Student: An arginine borders a leucine-rich helical surface on our target, a DUF3077 domain-containing protein from a Candidatus Competibacteraceae bacterium.

The target sequence is: MTDHSNSNPGRKPVAEMPLPPTQEPGCGDLHQARITLEHELGLAQHASRSAVDILQQALYLMQQIESGNKPTKLLSTVADHIRSALALLDNEVTRD

The starting 83-residue minibinder is: DAAAASAAKRAALKMILPIIEPMLYILYYLLARLKEELAEAAGGSSKPYSPEARKRYMKEYGDWQDELEELWEQWDRIRRKLA

A model of the two together, with the target as the first chain:
């Protein structure tokens, strides 16, 4: 029996939030995802420097937190960075 | 020229927005690990059970899920405007 009905208290589900991949990312899988994202952000930096700079900072912090080099309380800073990048993108779309 | 600037801006948005999606997946994964760490600290074998610590952990994790949901909604809203 591989699944145990670990009851998490009922929580309002995130509306259509994509779930992580079914295969649990190990350290190698997560490292590969980070390497790919660093490459893609580097290519995108040419197109929108401000938003990409913020996303690169968020990715760096996530790498440091995952590695244990920085405390997990900094996940709030990561979320703030992503929010700021999304706000910049939203502003650009709205001005069009 | 204004049209060229607008097209370059939209192309940049279309390039960056899909990159954010996997970043949100990574954030979700790290948050799930944080939940396990917080639950262990609240009632793990190395610490006595503390109802206050557990309540604080569950509140903090719930606030995080709400924040992640808001990020997904913001991301999706921008994607729809771009479509």
């Amino acid at each position: 029996m591989t699944d145990h009905s670990n009851s998490n208290p009922g929580r309002k589900p995130v509306a259509e939030m994509p779930l992580p991949p079914t295969q649990e990312p190990g350290c190698g899988d997560l490292h590969q995802a980070r390497i790919t994202l660093e490459h893609e952000l580097g290519l995108a930096q040419h197109a929108s420097r401000s938003a990409v700079d913020i996303l690169q900072q968020a990715l760096y912090l996530m790498q440091q937190i995952e590695s244990g080099n920085k405390p997990t309380k900094l996940l709030s800073t990561v979320a703030d960075h992503i929010r700021s990048a999304l706000a910049l993108l939203d502003n650009e779309v709205t001005r069009d | 020229d204004a049209a060229a600037a607008s097209a370059a801006k939209r192309a940049a948005l279309k390039m960056i927005l899909p990159i954010i999606e996997p970043m949100l997946y990574i954030l979700y994964y790290l948050l799930a690990r944080l939940k396990e760490e917080l639950a262990e600290a609240a009632g793990g074998s190395s610490k006595p059970y503390s109802p206050e610590a557990r309540k604080r952990y569950m509140k903090e994790y719930g606030d995080w899920q709400d924040e992640l949901e808001e990020l997904w909604e913001q991301w999706d809203r921008i994607r729809r405007k771009l479509a």

Tutor: That arginine, target R83, pairs with binder E67 and E70, while two binder helices cover the nonpolar surface beside it. All structures and outcomes here are computed predictions, plausible but untested.

Student: Would you expect W64R to loosen the binder's hold?

Tutor: No, it is predicted to tighten it. On binder helix 2, tryptophan touches target L75 and S76. Arginine keeps only S76, but binder R33 gains contact with target E66, and binder E37 hydrogen-bonds to target T72. Perhaps losing the bulky ring lets the neighbouring helix settle. This becomes the incumbent, the design that further edits build on.

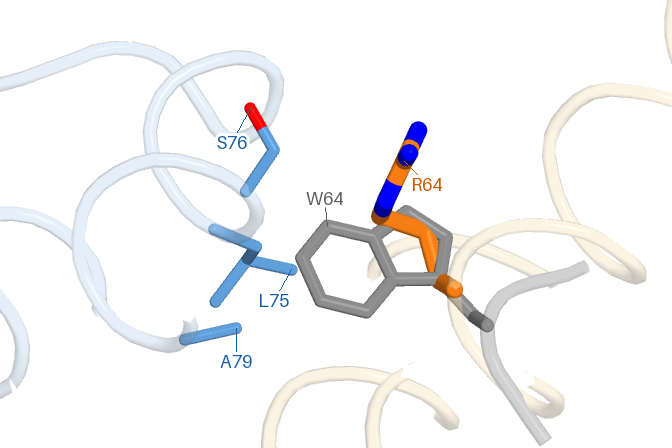
W64R near target L75, S76 and A79, with the old side chain gray, the new orange and target residues blue. Dashes in these pictures mark polar contacts in a single prediction; the text goes by what most predictions agree on, which may be fewer bonds.

Student: Does binding get worse or better with A12V?

Tutor: Most likely neither. On helix 1, alanine rests against target A47, whereas valine only grazes target L41, A44 and S48 in a shifted pose. The extra bulk apparently finds no pocket.

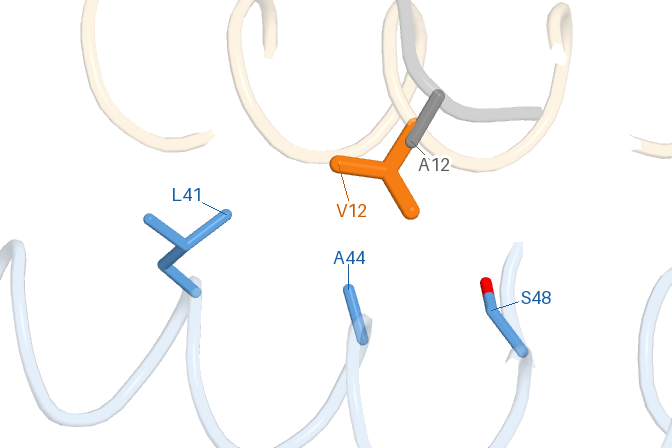
A12V near target L41, A44 and S48, with the old binder overlaid on the new pose.

Student: Does L30Y+E67A improve or worsen binding?

Tutor: It worsens predicted binding. Binder position 30 keeps target L75 but loses M62 and E66, while position 67 loses target S76 and A79. Both helices give up packing, so either edit could be responsible.

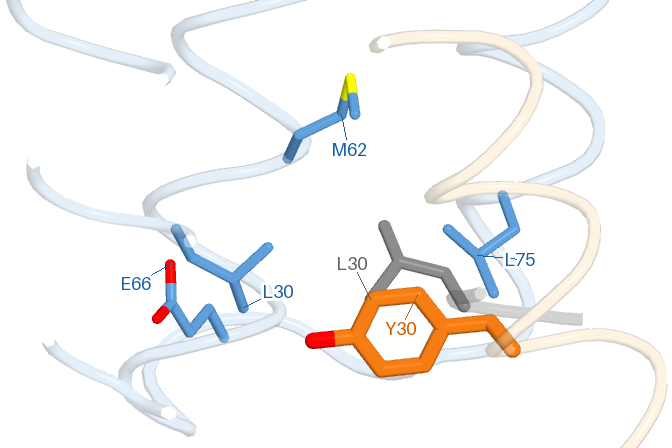
Binder L30Y near target L30, M62, E66 and L75.

Student: Would R33S loosen the hold?

Tutor: Yes, it is expected to. The helix 1 arginine lies against target E66 and hydrogen-bonds to its backbone. Serine makes no lasting contact, presumably because it is too short.

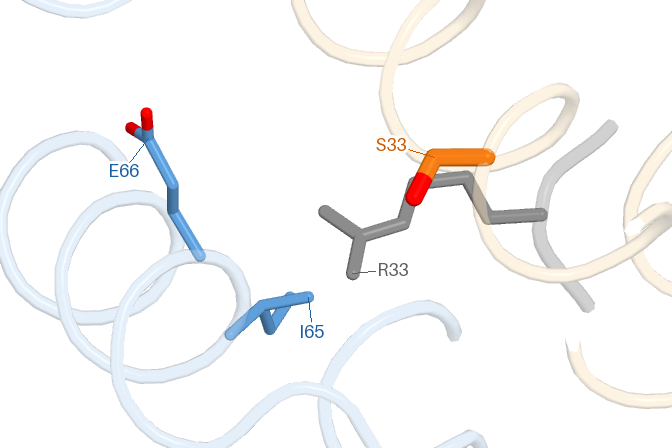
R33S near target I65 and E66.

Student: Is binding worse or better with L71E?

Tutor: Far worse, the predictions say. Leucine on helix 2 nestles among target A79, I82 and R83. Glutamate trades A79 for target L86 and forms a salt bridge with R83, but the pose shifts and helix 1 loses contacts. The bridge probably cannot repay burying a charge among nonpolar side chains.

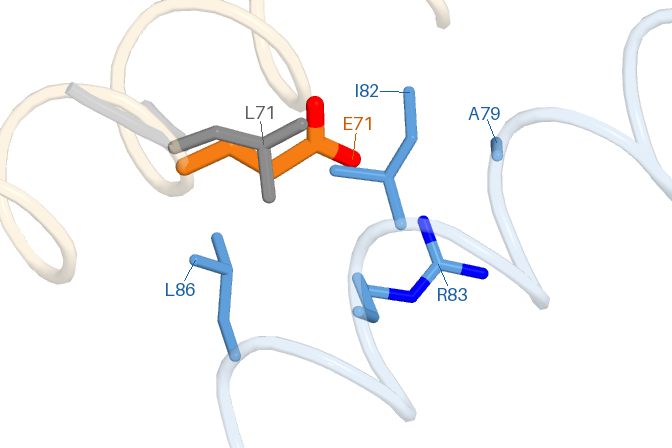
L71E near target A79, I82, R83 and L86.

Student: Does I19N+W75Y improve or worsen binding?

Tutor: Neither; it looks neutral as modelled. Binder position 19 keeps target L41 and exchanges E40 for L37. Tyrosine at 75 covers target L86 as tryptophan does, suggesting a smaller ring suffices.

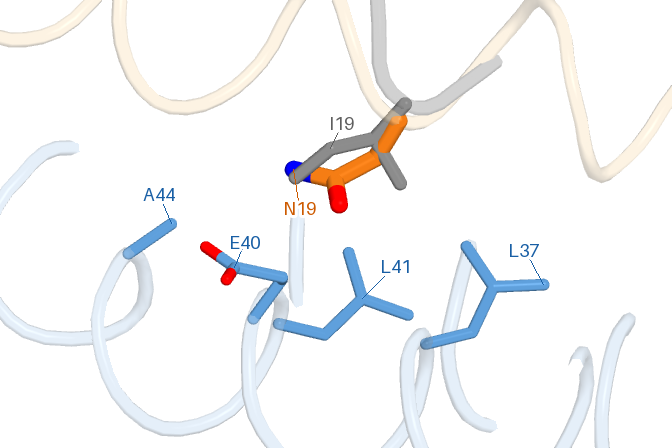
I19N near target L37, E40, L41 and A44.

Student: Would you expect Y25D+L31I to loosen the hold?

Tutor: No, the computed hold tightens. On helix 1, neither residue at 25 has a steady target contact, and both at 31 merely brush target L75. The pose shifts and binder E67 gains a hydrogen bond to target S76, but the local contacts don't explain the gain, and neither edit can be credited alone. Both join W64R in the incumbent.

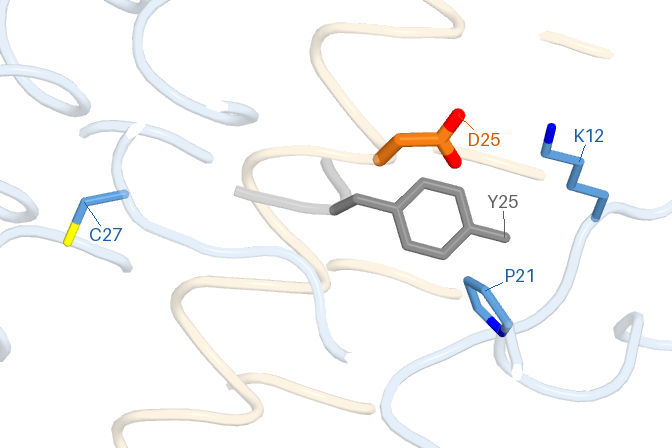
Y25D near target K12, P21 and C27.

Student: Is the I26R variant worse or better at binding?

Tutor: Neither, by prediction. Isoleucine touches target L30 and M62. Arginine keeps M62, reaches target P21 and forms a salt bridge with target E66, possibly offsetting the lost leucine contact.

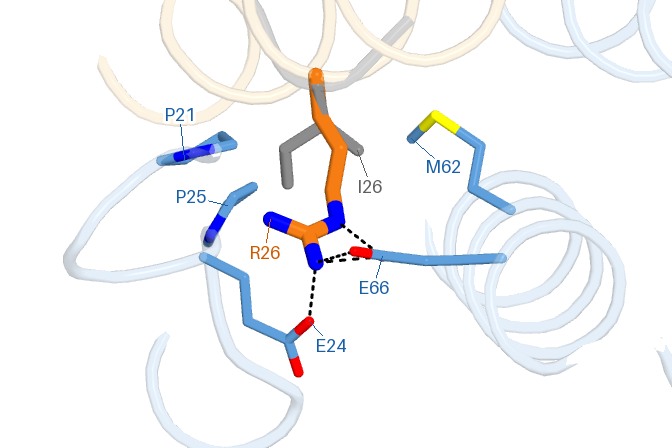
I26R near target P21, M62 and E66, with the old binder overlaid on the new pose.

Student: Does R64K improve or worsen binding?

Tutor: It is predicted to worsen it. Arginine rests on target L75 and S76; lysine keeps L75 and hydrogen-bonds to S76. However, the shift brings binder E67 near target D80, a possible repulsion. Positive charge alone seems insufficient here.

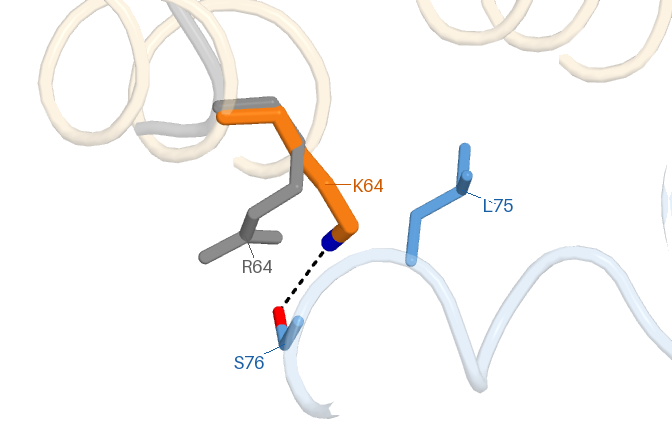
R64K near target L75 and S76, with the old binder overlaid on the new pose.

Student: Would I20P+R64I loosen the hold?

Tutor: Yes, the modelled hold loosens. Position 20 still touches target L55 and L86, and 64 still touches target L75 and S76, but binder L30 loses packing and binder R33 its hydrogen bond. Proline may distort helix 1, though losing arginine could also matter.

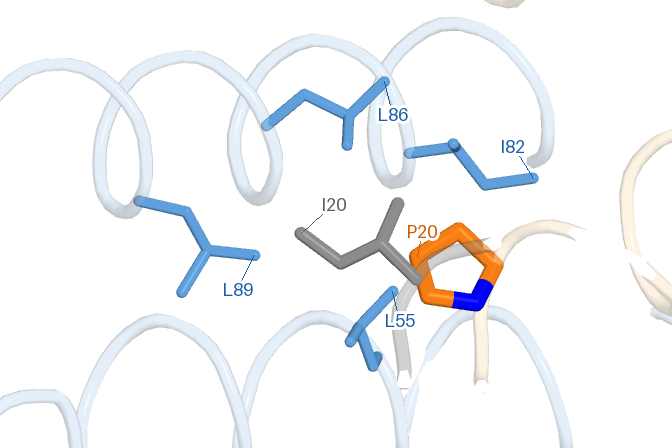
I20P near target L55, I82, L86 and L89.

Student: Does binding get worse or better with D66E?

Tutor: No change is expected. Neither acid at this helix 2 position steadily contacts the target, and the charge is preserved.

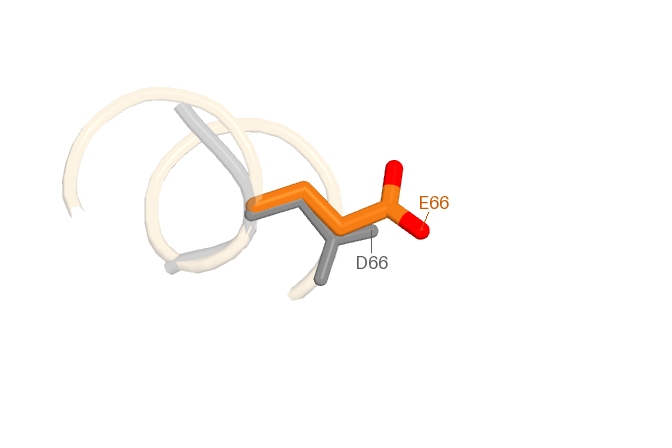
Binder D66E, with the old binder overlaid on the new pose and no target residue close enough to draw.

Student: Does I16V+I20V improve or worsen binding?

Tutor: Neither; the prediction is neutral. Although the pose shifts, position 16 retains target S48, V52 and L89, and 20 retains target L55 and L86. Smaller branched side chains apparently still cover this patch.

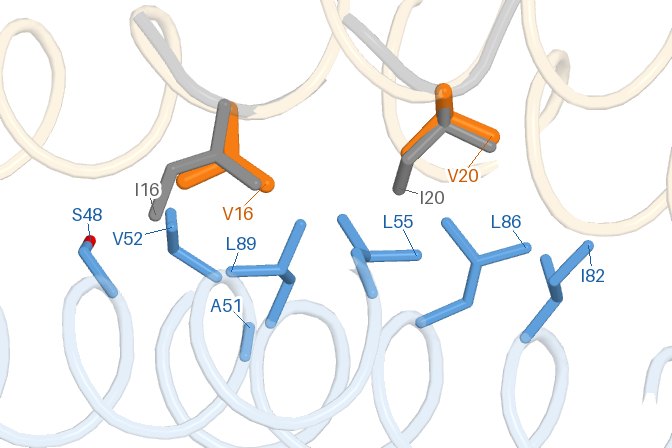
I16V+I20V near target S48, V52, L55, L86 and L89, with the old binder overlaid on the new pose.

Student: Would you expect E69R to loosen the hold?

Tutor: No, the predicted hold is unchanged. Glutamate forms a salt bridge with R11 in a target loop, while arginine finds no stable partner. That bridge probably contributes little.

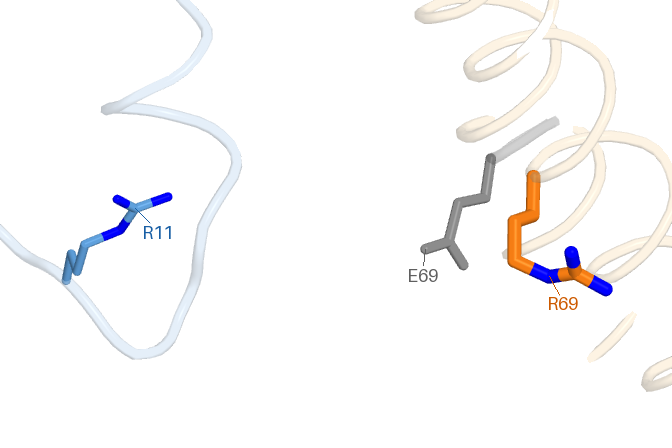
E69R near target R11.

Student: Is binding worse or better with I78F?

Tutor: Much worse, as computed. Isoleucine near the end of helix 2 meets target L86 and D90. Phenylalanine keeps D90 but leaves L86 for target L89 and V93, and binder E67 loses its hydrogen bond to target S76. The ring may be too large, levering the binder out of position.

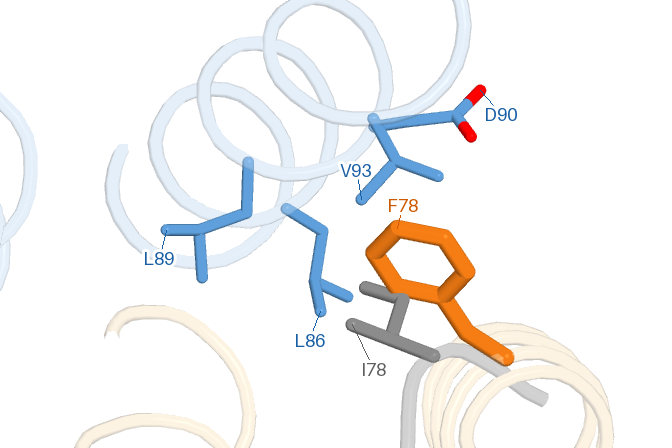
I78F near target L86, L89, D90 and V93.

Student: Does A12V+D76A improve or worsen binding?

Tutor: Neither, according to the prediction. Position 12 trades packing against target A47 for a glancing touch on S48, and binder position 76 has no steady target partner either way.

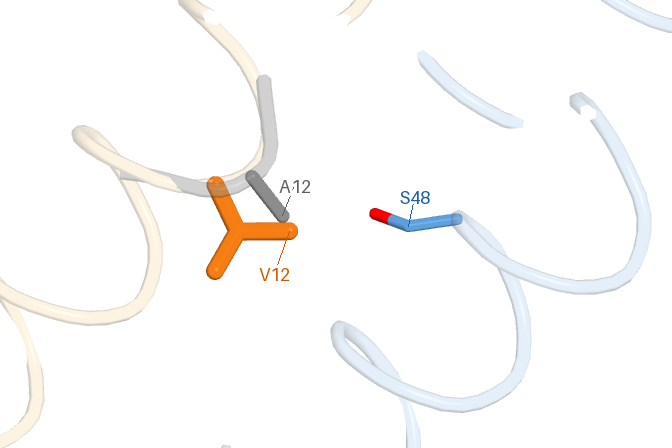
A12V near target S48, with the old binder overlaid on the new pose.

Student: Would R64H loosen the hold?

Tutor: Yes, that is the expectation. Histidine keeps target L75 and S76, yet binder L30 loses target L75 and binder E67 loses its hydrogen bond. Since tryptophan and lysine also trail arginine, its reach and flat, charged tip may matter together.

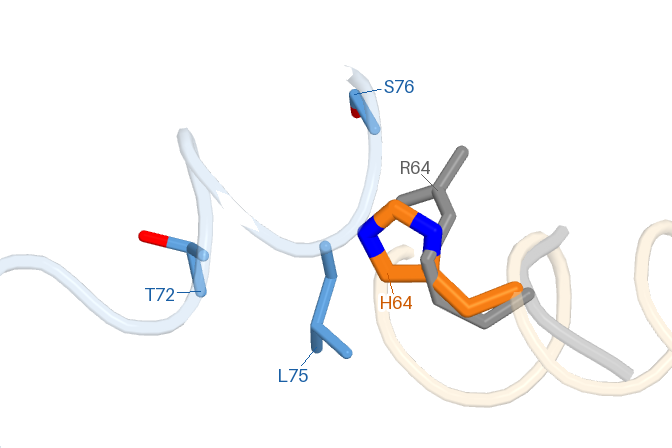
R64H near target T72, L75 and S76.

Student: Does the I16Y variant bind worse or better?

Tutor: Neither, as modelled. Isoleucine touches target S48, V52 and L89. Tyrosine spreads onto target A47, A51 and L55 and hydrogen-bonds to the backbone of target A44 and S48, while binder L13 loses target L89. More contacts need not mean a better design.

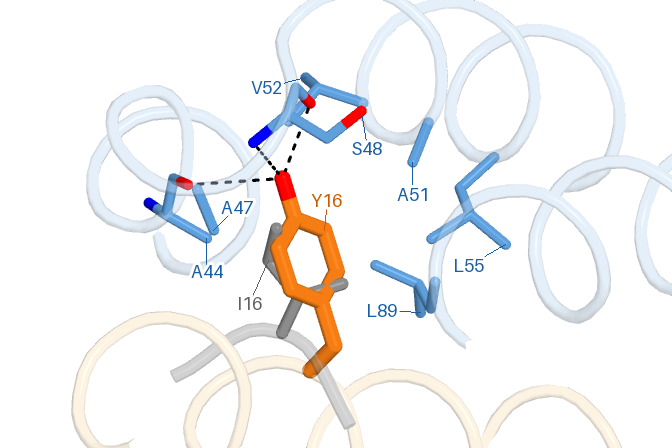
I16Y near target A44, S48, V52, L55 and L89.

Student: Does Y28A improve or worsen binding?

Tutor: Neither; it is computed to be neutral. Tyrosine leans on P9 in a target loop and alanine lets go, so that contact seems dispensable.

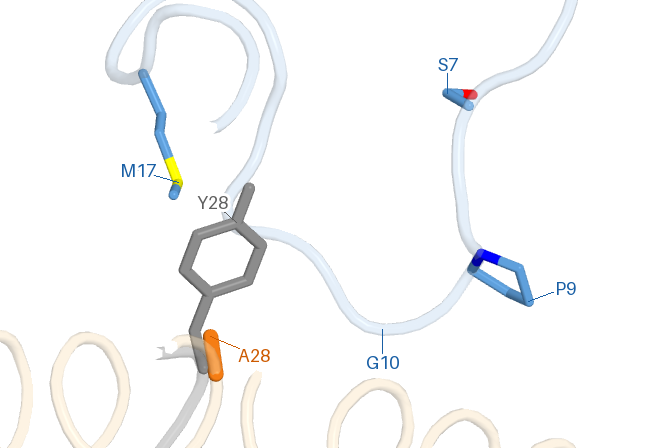
Y28A near target S7, P9, G10 and M17.

Student: Would you expect I20V+W72R to loosen the hold?

Tutor: Yes, a looser hold is predicted. Valine retains target L55 and L86, but position 72 loses target K12, and binder L30 slips off target M62 and L75. I20V is tolerated alongside I16V, which casts suspicion on W72R, though no variant isolates it.

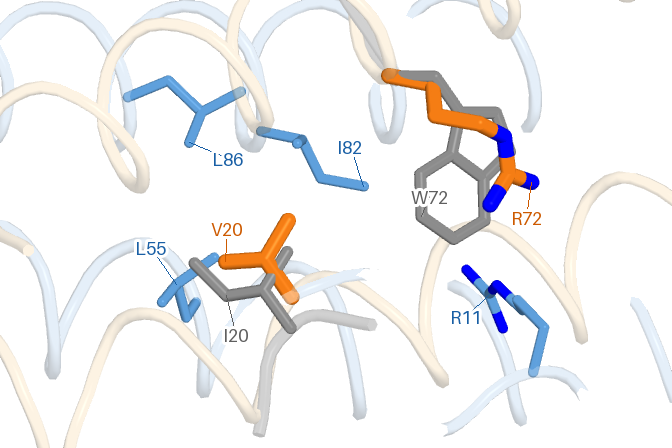
I20V+W72R near target R11, L55, I82 and L86, with the old binder overlaid on the new pose.

Student: Which design comes out best?

Tutor: The incumbent carrying Y25D+L31I+W64R, which is predicted to bind better than the start and has a confidently modelled interface.

Its sequence is: DAAAASAAKRAALKMILPIIEPMLDILYYLIARLKEELAEAAGGSSKPYSPEARKRYMKEYGDRQDELEELWEQWDRIRRKLA

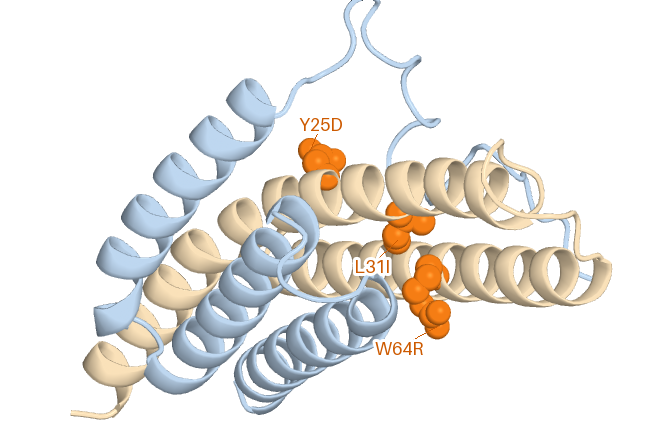
The final complex, with the target pale blue, the binder pale orange and side chains changed from the start as orange spheres.

Student: What does this target want from a binder?

Tutor: The predictions favor a well-fitted nonpolar core. Binder I16, I20, M23 and L30 cover target V52, L55, M62 and L75, while binder L71 and I78 meet target I82 and L86. Keep 71 and 78 aliphatic, avoiding an acid at 71 or a large ring at 78. At the rim, the predictions favor arginine at binder 33, reaching the backbone of target E66, and at 64, beside target L75 and S76.

They also favor keeping binder D25 and I31 together. Less certainly, because those edits come in pairs, they favor retaining binder L30, E67 and W72 and avoiding proline at 20. Binder positions 12, 16, 19, 26, 28, 66, 69, 75 and 76 tolerate the replacements tried without benefiting, so an added salt bridge or hydrogen bond is no reason by itself to expect tighter binding.